Scientist: A loop tyrosine stands out at this site, between an acidic helix and a patch of leucine, histidine and proline. The target is a HAD family phosphatase from the Terrabacteria group, possibly a single domain: MRYFALACDYDGTLAHNGQVDETTLAALERLRDSGRRLILVTGRQLDDLLHVFPYTDLFERIVAENRALLYQPATREEKLLGDR

The starting antibody Fv, with heavy (HC) and light (LC) chains each numbered sequentially, is: VH: DVQLQESGPSLVKPSQTLSLTCSVTGDLIKLKEWSWIRKFPGNRLEYMGYVDNQGDTYYNPSLKSRISITRDTSKNQYYLDLNSVTTEDTATYYCANLRKYYWGQGTLVTVSA VL: DIVLTQSPATLSVTPGNSVSLSCRASQSVDILLHWYQQKSHESPRLLIKYADLRYSGIPSRFRGRGRGTRFRLSINSVETEDFGMYFCQQVKNNNKTFGGGTKLEIK

Predicted complex (target, then binder):
């Protein structure tokens, strides 16, 4: 497997006051273009994240709800990882 | 994959409202931001505005008294209304997602008496 | 509003030669500038995002450079398929304005 992954937290890391600015988005796109796969990790509920952040397609996977939910933005598939 | 398709009348009389629909397949409009852009004869592009994932809008100040962008998430469509058109509004109108860089095919709207 | 001024308005070139297109912003847009190509009867096609990042599927003969107020698009060894309109677009603010365009045509 020749796959470089980068896991990023949403609140306080990527987002400031719930929003991600354009320079941060540009940096994420540059990282992805370098061959890295982006993974977003958040404690937010998936529906809340999707409401506030319209750029989830930058990420290969989203781990939401304190590791209880795996979401794939490209297919919109959800997988429960456990009851928490 | 995502496809965007503009639809609406190709001819509109001056002073009327130009109304266009963008139909989106392969993605949910409620999750993203969606734009309208137009190309004038002579190949100049003008950004018109967007509706975002919260239903909030932004409009180009040059159009803001005449433009409205709305959406219907149940039909997965969003709309352009441009009031009080003149012949200077003759253009090819595009719907687009400028984050994923998807564009519709464009629809020519002619404004003439 | 941020005004983008593209020059030249028209650029005539023999296939095989290289060209450079300019885009100047009325105020700094940092790296928040994209380049589009639009051929006759087609929708705009993204070439370069964020000043210098080539979009997926775009040939390596296209290169973007710049930061702040001055940006260039270079096309090395122009091919016949490259003729058409070229636009810069800034995405620093909500009014995502386009430049006036450069027409690339056969000499």
């Amino acid at each position: 497997m020749r796959y470089f992954a980068l896991a990023c937290d949403y609140d306080g890391t990527l987002a400031h006051n719930g929003q991600v600015d354009e320079t941060t988005l540009a940096a994420l796109e540059r990282l992805r273009d370098s061959g890295r796969r982006l993974i977003l990790v958040t404690g937010r509920q998936l529906d809340d994240l999707l409401h506030v952040f319209p750029y989830t397609d930058l990420f290969e996977r989203i781990v939401a709800e304190n590791r209880a939910l795996l979401y794939q933005p490209a297919t919109r598939e959800e997988k429960l990882l456990g009851d928490r | 994959d995502v496809q965007l398709q503009e639809s609406g009348p190709s001819l509109v009389k001056p002073s009327q409202t130009l109304s266009l629909t963008c139909s989106v397949t392969g993605d949910l409009i409620k999750l993203k931001e969606w734009s309208w852009i137009r190309k004038f004869p002579g190949n100049r592009l003008e950004y018109m505005g967007y509706v975002d994932n919260q239903g909030d809008t932004y409009y180009n100040p040059s159009l803001k008294s005449r433009i409205s962008i709305t959406r219907d998430t149940s039909k997965n469509q969003y709309y352009l209304d441009l009031n009080s058109v003149t012949t200077e509004d003759t253009a090819t109108y595009y719907c687009a997602n400028l984050r994923k860089y998807y564009w519709g095919q464009g629809t020519l709207v002619t404004v003439s008496a | 509003d941020i005004v983008l001024t593209q020059s030249p308005a028209t650029l005539s070139v023999t296939p095989g030669n290289s060209v450079s297109l300019s885009c100047r912003a009325s105020q700094s847009v940092d790296i928040l500038l994209h380049w589009y190509q639009q051929k006759s009867h087609e929708s705009p096609r993204l070439l370069i995002k964020y000043a210098d990042l080539r979009y997926s599927g775009i040939p390596s003969r296209f290169r973007g450079r710049g930061r702040g107020t001055r940006f260039r698009l270079s096309i090395n060894s122009v091919e016949t398929e490259d003729f058409g309109m070229y636009f810069c677009q800034q995405v620093k603010n909500n009014n995502k304005t386009f430049g006036g365009g450069t027409k690339l045509e056969i000499k």

Colleague: That is target Tyr55. Every structure and binding outcome we discuss is computed, not measured.

Scientist: Weaker or stronger: the binder with LC Y50D and V91A?

Colleague: Far weaker, in prediction. LC Tyr50 in CDR-L2 lies against target Ala26 and Glu29, while LC Val91 in CDR-L3 only grazes Glu22. The variant has no reliable pose. Trading a ring for a carboxylate beside an acidic helix is a plausible cause.

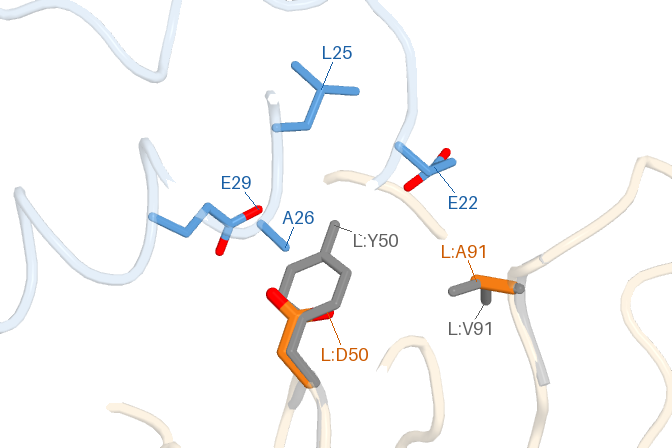
LC Y50D and V91A overlaid on the earlier pose near target Glu22, Ala26 and Glu29, with old side chains gray, new ones orange and target residues blue. Here and below, any dashes link polar atoms that lie close in one sampled model; the description keeps to bonds found in a majority of the models.

Scientist: Would HC E33N with LC V91A tighten or loosen the grip?

Colleague: Tighten it, the model says, so this becomes the working design. In CDR-H1, Glu33 hardly reaches target Tyr55, whereas the shorter, neutral Asn33 hydrogen-bonds to it and rests on Pro54. LC Ala91 still grazes target Glu22, and HC Lys100 loses its salt bridge to Asp57. The contacts point to the asparagine, but the edits share the credit.

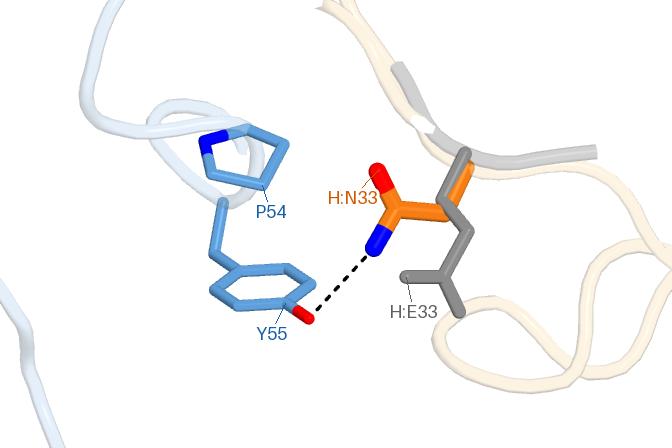
HC E33N beside target Pro54 and Tyr55.

Scientist: Evaluate the effect of LC I31D with L53W on affinity.

Colleague: Predicted affinity decreases. In CDR-L1, Asp31 turns a glancing contact into a salt bridge with target Arg30. In CDR-L2, Trp53 covers target Arg30 and Asp33 as leucine does. These contacts don't explain the drop, and we keep neither edit.

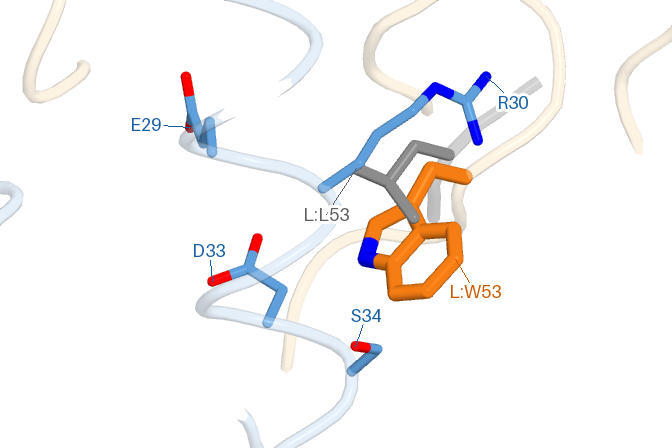
LC L53W near target Glu29, Arg30 and Asp33.

Scientist: Should the variant with HC R99A and LC L53M bind worse than the working design?

Colleague: No, it should bind about the same, so the working design stands. Shortening Arg99 in CDR-H3 gives up salt bridges to target Glu22 and Glu29 and packing on Leu25, leaving the Tyr55 contact. Meanwhile, flexible LC Met53 extends its packing to target Glu29, and LC Lys96 pairs with Glu22. Those gains may offset the losses.

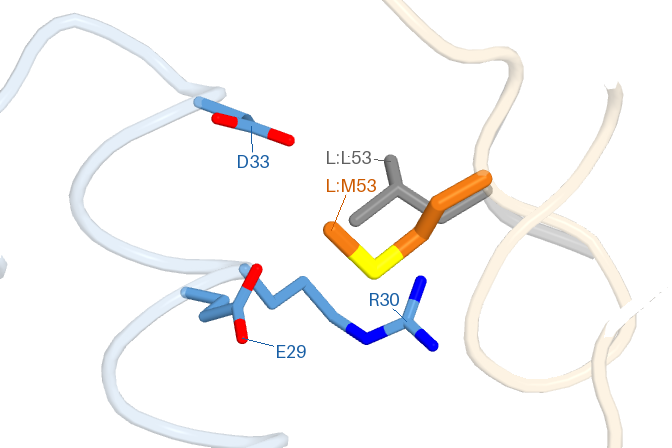
LC L53M near target Glu29, Arg30 and Asp33.

Scientist: How does HC D27E look for binding?

Colleague: Poor; modelled binding deteriorates, and the edit is dropped. Either acid at this CDR-H1 position sits near the like charge of target Asp57. HC Lys100 even regains its bridge to Asp57, so the contacts leave the loss unexplained.

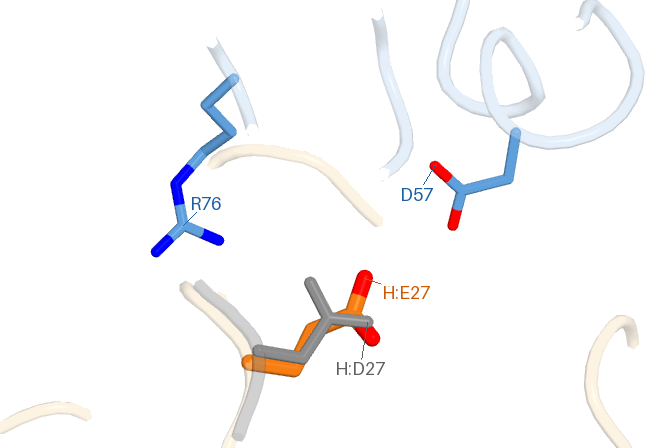
HC D27E near target Asp57 and Arg76.

Scientist: Does HC N53V favour binding or disfavour it?

Colleague: Favours it, by prediction, and it joins the working design. Asn53 in CDR-H2 hydrogen-bonds to the backbone of target Leu50 and His51 and touches Pro54. Valine instead nestles against His51, Val52 and Pro54. HC Asn33 and Gln54 also lose hydrogen bonds, while LC Lys96 gains a bridge to target Glu22. I infer that nonpolar packing suits this patch better than polar bonds, which must compete with water.

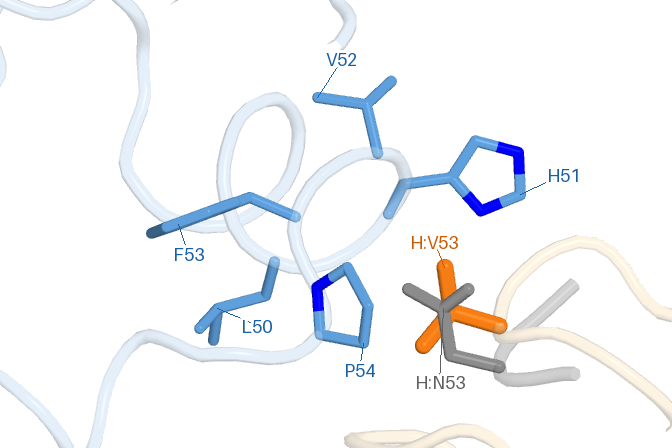
HC N53V beside the target stretch from Leu50 to Pro54.

Scientist: Weaker or stronger with HC N33E and LC A91V?

Colleague: Predicted to be much weaker, so we keep Asn33 and Ala91. HC Glu33 retains the contact with target Pro54 and adds a hydrogen bond to Tyr55. LC Val91 skims target Glu22, and LC Lys96 loses its bridge there. Burying a longer, charged side chain may cost more than the bond repays, though either reversal could be responsible.

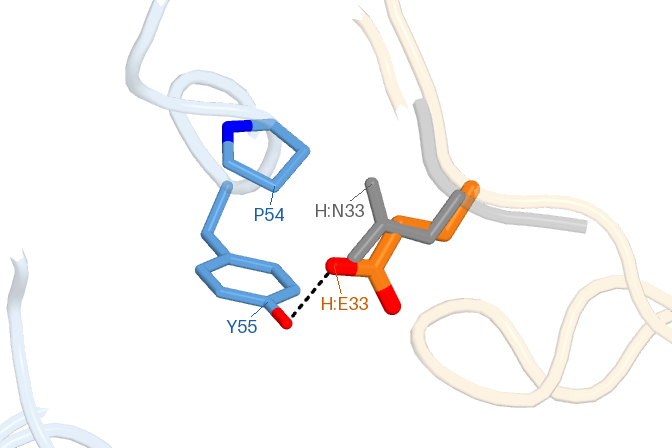
HC N33E beside target Pro54 and Tyr55.

Scientist: Would HC N33V with LC I31R tighten or loosen the grip?

Colleague: Loosen it greatly, in the model, with no dependable pose. Valine replaces the amide resting on target Pro54 with a branched hydrocarbon, while arginine brings positive charge near target Arg30. Either could be disruptive, and both are discarded.

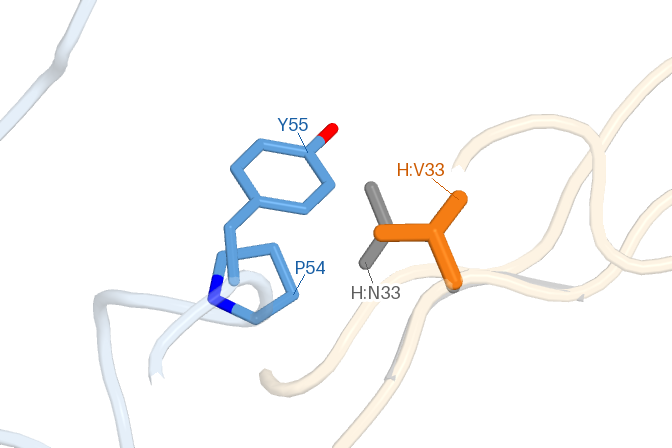
HC N33V overlaid on the earlier pose near target Pro54 and Tyr55.

Scientist: Evaluate HC N33Q on its own.

Colleague: Computed affinity falls sharply, so Asn33 stays. Its packing on target Pro54 gives way to an uncertain pose. Glutamine keeps the amide and adds only a methylene, which suggests that space here is tight.

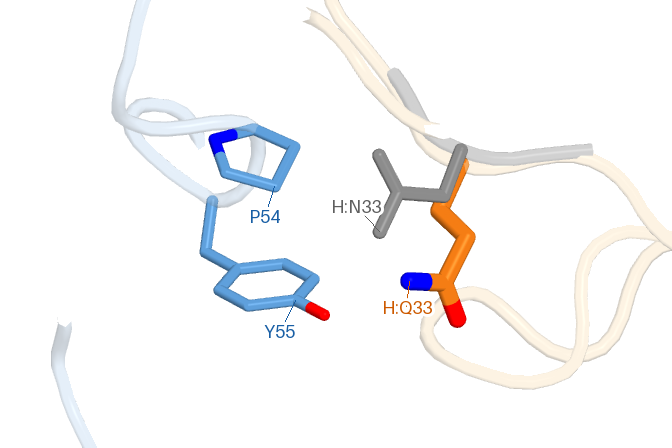
HC N33Q overlaid on the earlier pose near target Pro54 and Tyr55.

Scientist: Should HC L31K with Y101N bind worse than the working design?

Colleague: Yes, it is expected to bind far worse and is set aside. Leu31 in CDR-H1 packs against target Leu50, and Tyr101 in CDR-H3 brushes Glu29. The variant finds no convincing pose. Putting a charge into a leucine pairing looks costly, but losing the ring may also matter.

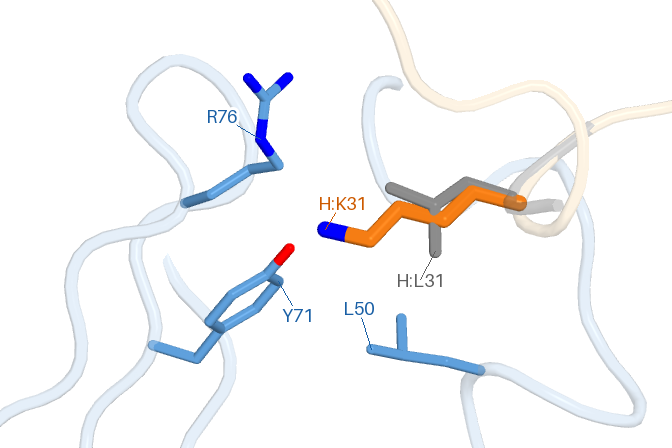
HC L31K overlaid on the earlier pose near target Leu50, Tyr71 and Arg76.

Scientist: How does LC L32H look?

Colleague: Very poor; predicted binding deteriorates badly, so leucine stays. In CDR-L1 it leans on target Glu22, and with histidine the pose is unresolved. A rigid, polar ring may fit that spot less well than an aliphatic side chain.

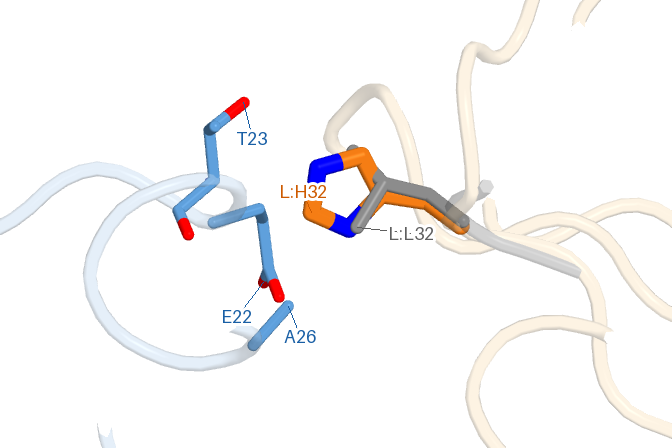
LC L32H overlaid on the earlier pose near target Glu22, Thr23 and Ala26.

Scientist: Do LC K49Y and L53N favour binding or disfavour it?

Colleague: They disfavour it in the prediction, and neither is kept. Framework Lys49 forms salt bridges with target Glu29 and Asp33, despite nearby Arg32. Tyrosine touches both acids and hydrogen-bonds to Asp33, but offers no countercharge. LC Asn53 also gives up most of leucine's packing on target Arg30. Both losses could contribute.

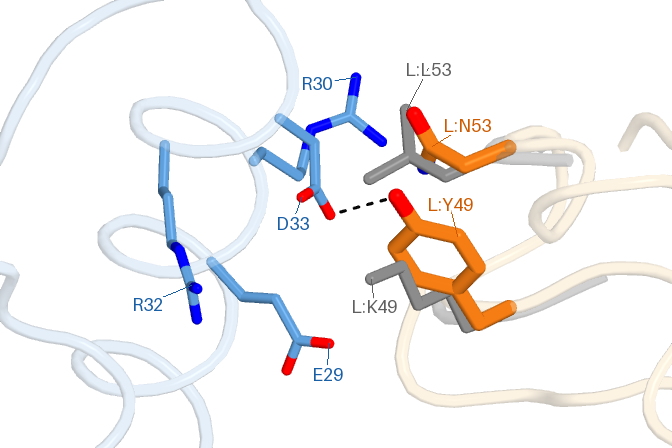
LC K49Y and L53N near target Glu29, Arg30, Arg32 and Asp33.

Scientist: Weaker or stronger with HC L98D and K100L?

Colleague: Stronger, as modelled, and both enter the working design. In CDR-H3, Leu98 has no lasting target contact, whereas Asp98 packs against Tyr55 and hydrogen-bonds to it. Leu100 makes no stable contact, giving up lysine's bridge to target Asp57 but also its unfavourable closeness to Arg32. HC Tyr101 now hydrogen-bonds and packs with target Glu29, while HC Arg99 and LC Lys96 release Glu22. The loop seems to settle better, though neither edit is isolated.

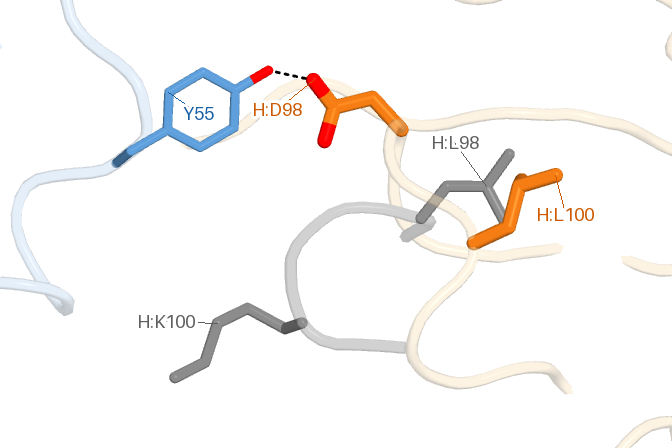
HC L98D and K100L near target Tyr55, with the old binder overlaid on the new pose.

Scientist: Would HC K32V tighten or loosen the grip?

Colleague: It is predicted to loosen it considerably, so lysine stays. Lys32 in CDR-H1 forms a salt bridge with target Asp57, while valine merely brushes Pro54. HC Asn33 and Val53 also slip off target Pro54, and Val53 off His51, suggesting that the bridge holds the neighbouring contacts in place.

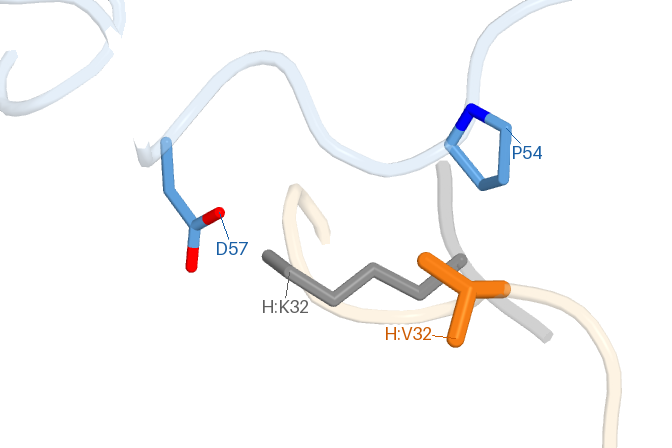
HC K32V near target Pro54 and Asp57.

Scientist: Evaluate HC D27G with LC R54L.

Colleague: No discernible effect on predicted affinity, so the working design is unchanged. Glycine removes both a salt bridge to target Arg76 and a repulsion from Asp57, which may cancel. LC position 54 in CDR-L2 only skims target Asp33 either way.

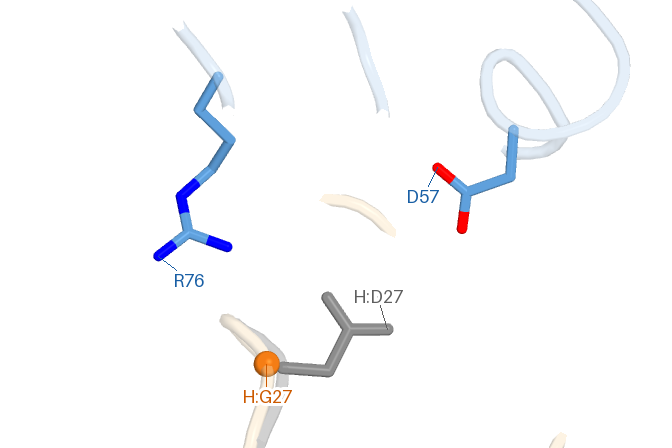
HC D27G near target Asp57 and Arg76.

Scientist: Which design comes out best overall?

Colleague: The one carrying HC E33N, N53V, L98D and K100L with LC V91A. Its predicted binding is far better than the start's, with moderate confidence in the interface: VH: DVQLQESGPSLVKPSQTLSLTCSVTGDLIKLKNWSWIRKFPGNRLEYMGYVDVQGDTYYNPSLKSRISITRDTSKNQYYLDLNSVTTEDTATYYCANDRLYYWGQGTLVTVSA VL: DIVLTQSPATLSVTPGNSVSLSCRASQSVDILLHWYQQKSHESPRLLIKYADLRYSGIPSRFRGRGRGTRFRLSINSVETEDFGMYFCQQAKNNNKTFGGGTKLEIK

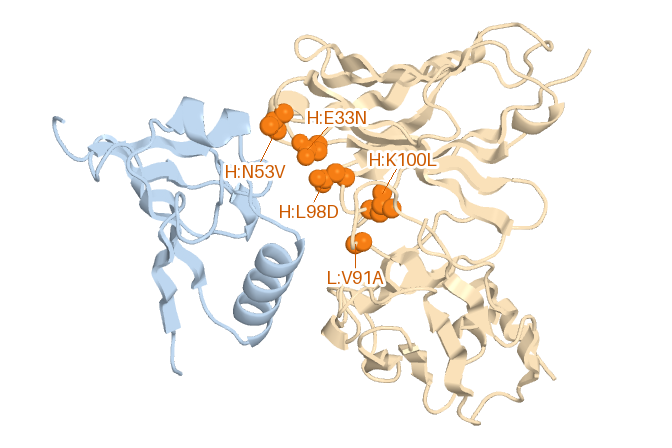
The final complex, with the target pale blue, the binder pale orange and side chains that differ from the start as orange spheres.

Scientist: So what does this target want from a binder?

Colleague: Around the target's loop, the predictions favour compact side chains: HC Val53 on His51, Val52 and Pro54, and HC Asn33 on Pro54. They also favour HC Lys32 paired with target Asp57, and LC Leu32 against Glu22.

On evidence from paired edits, they favour HC Asp98 bonding to target Tyr55, HC Leu31 on Leu50, LC Tyr50 along the acidic helix, LC Lys49 opposite Glu29 and Asp33, and leucine or methionine at LC 53 over Arg30.

They argue against lengthening HC 33 or HC 27, removing the charge at HC 32, and putting histidine at LC 32. An added salt bridge or hydrogen bond does not by itself promise better predicted binding.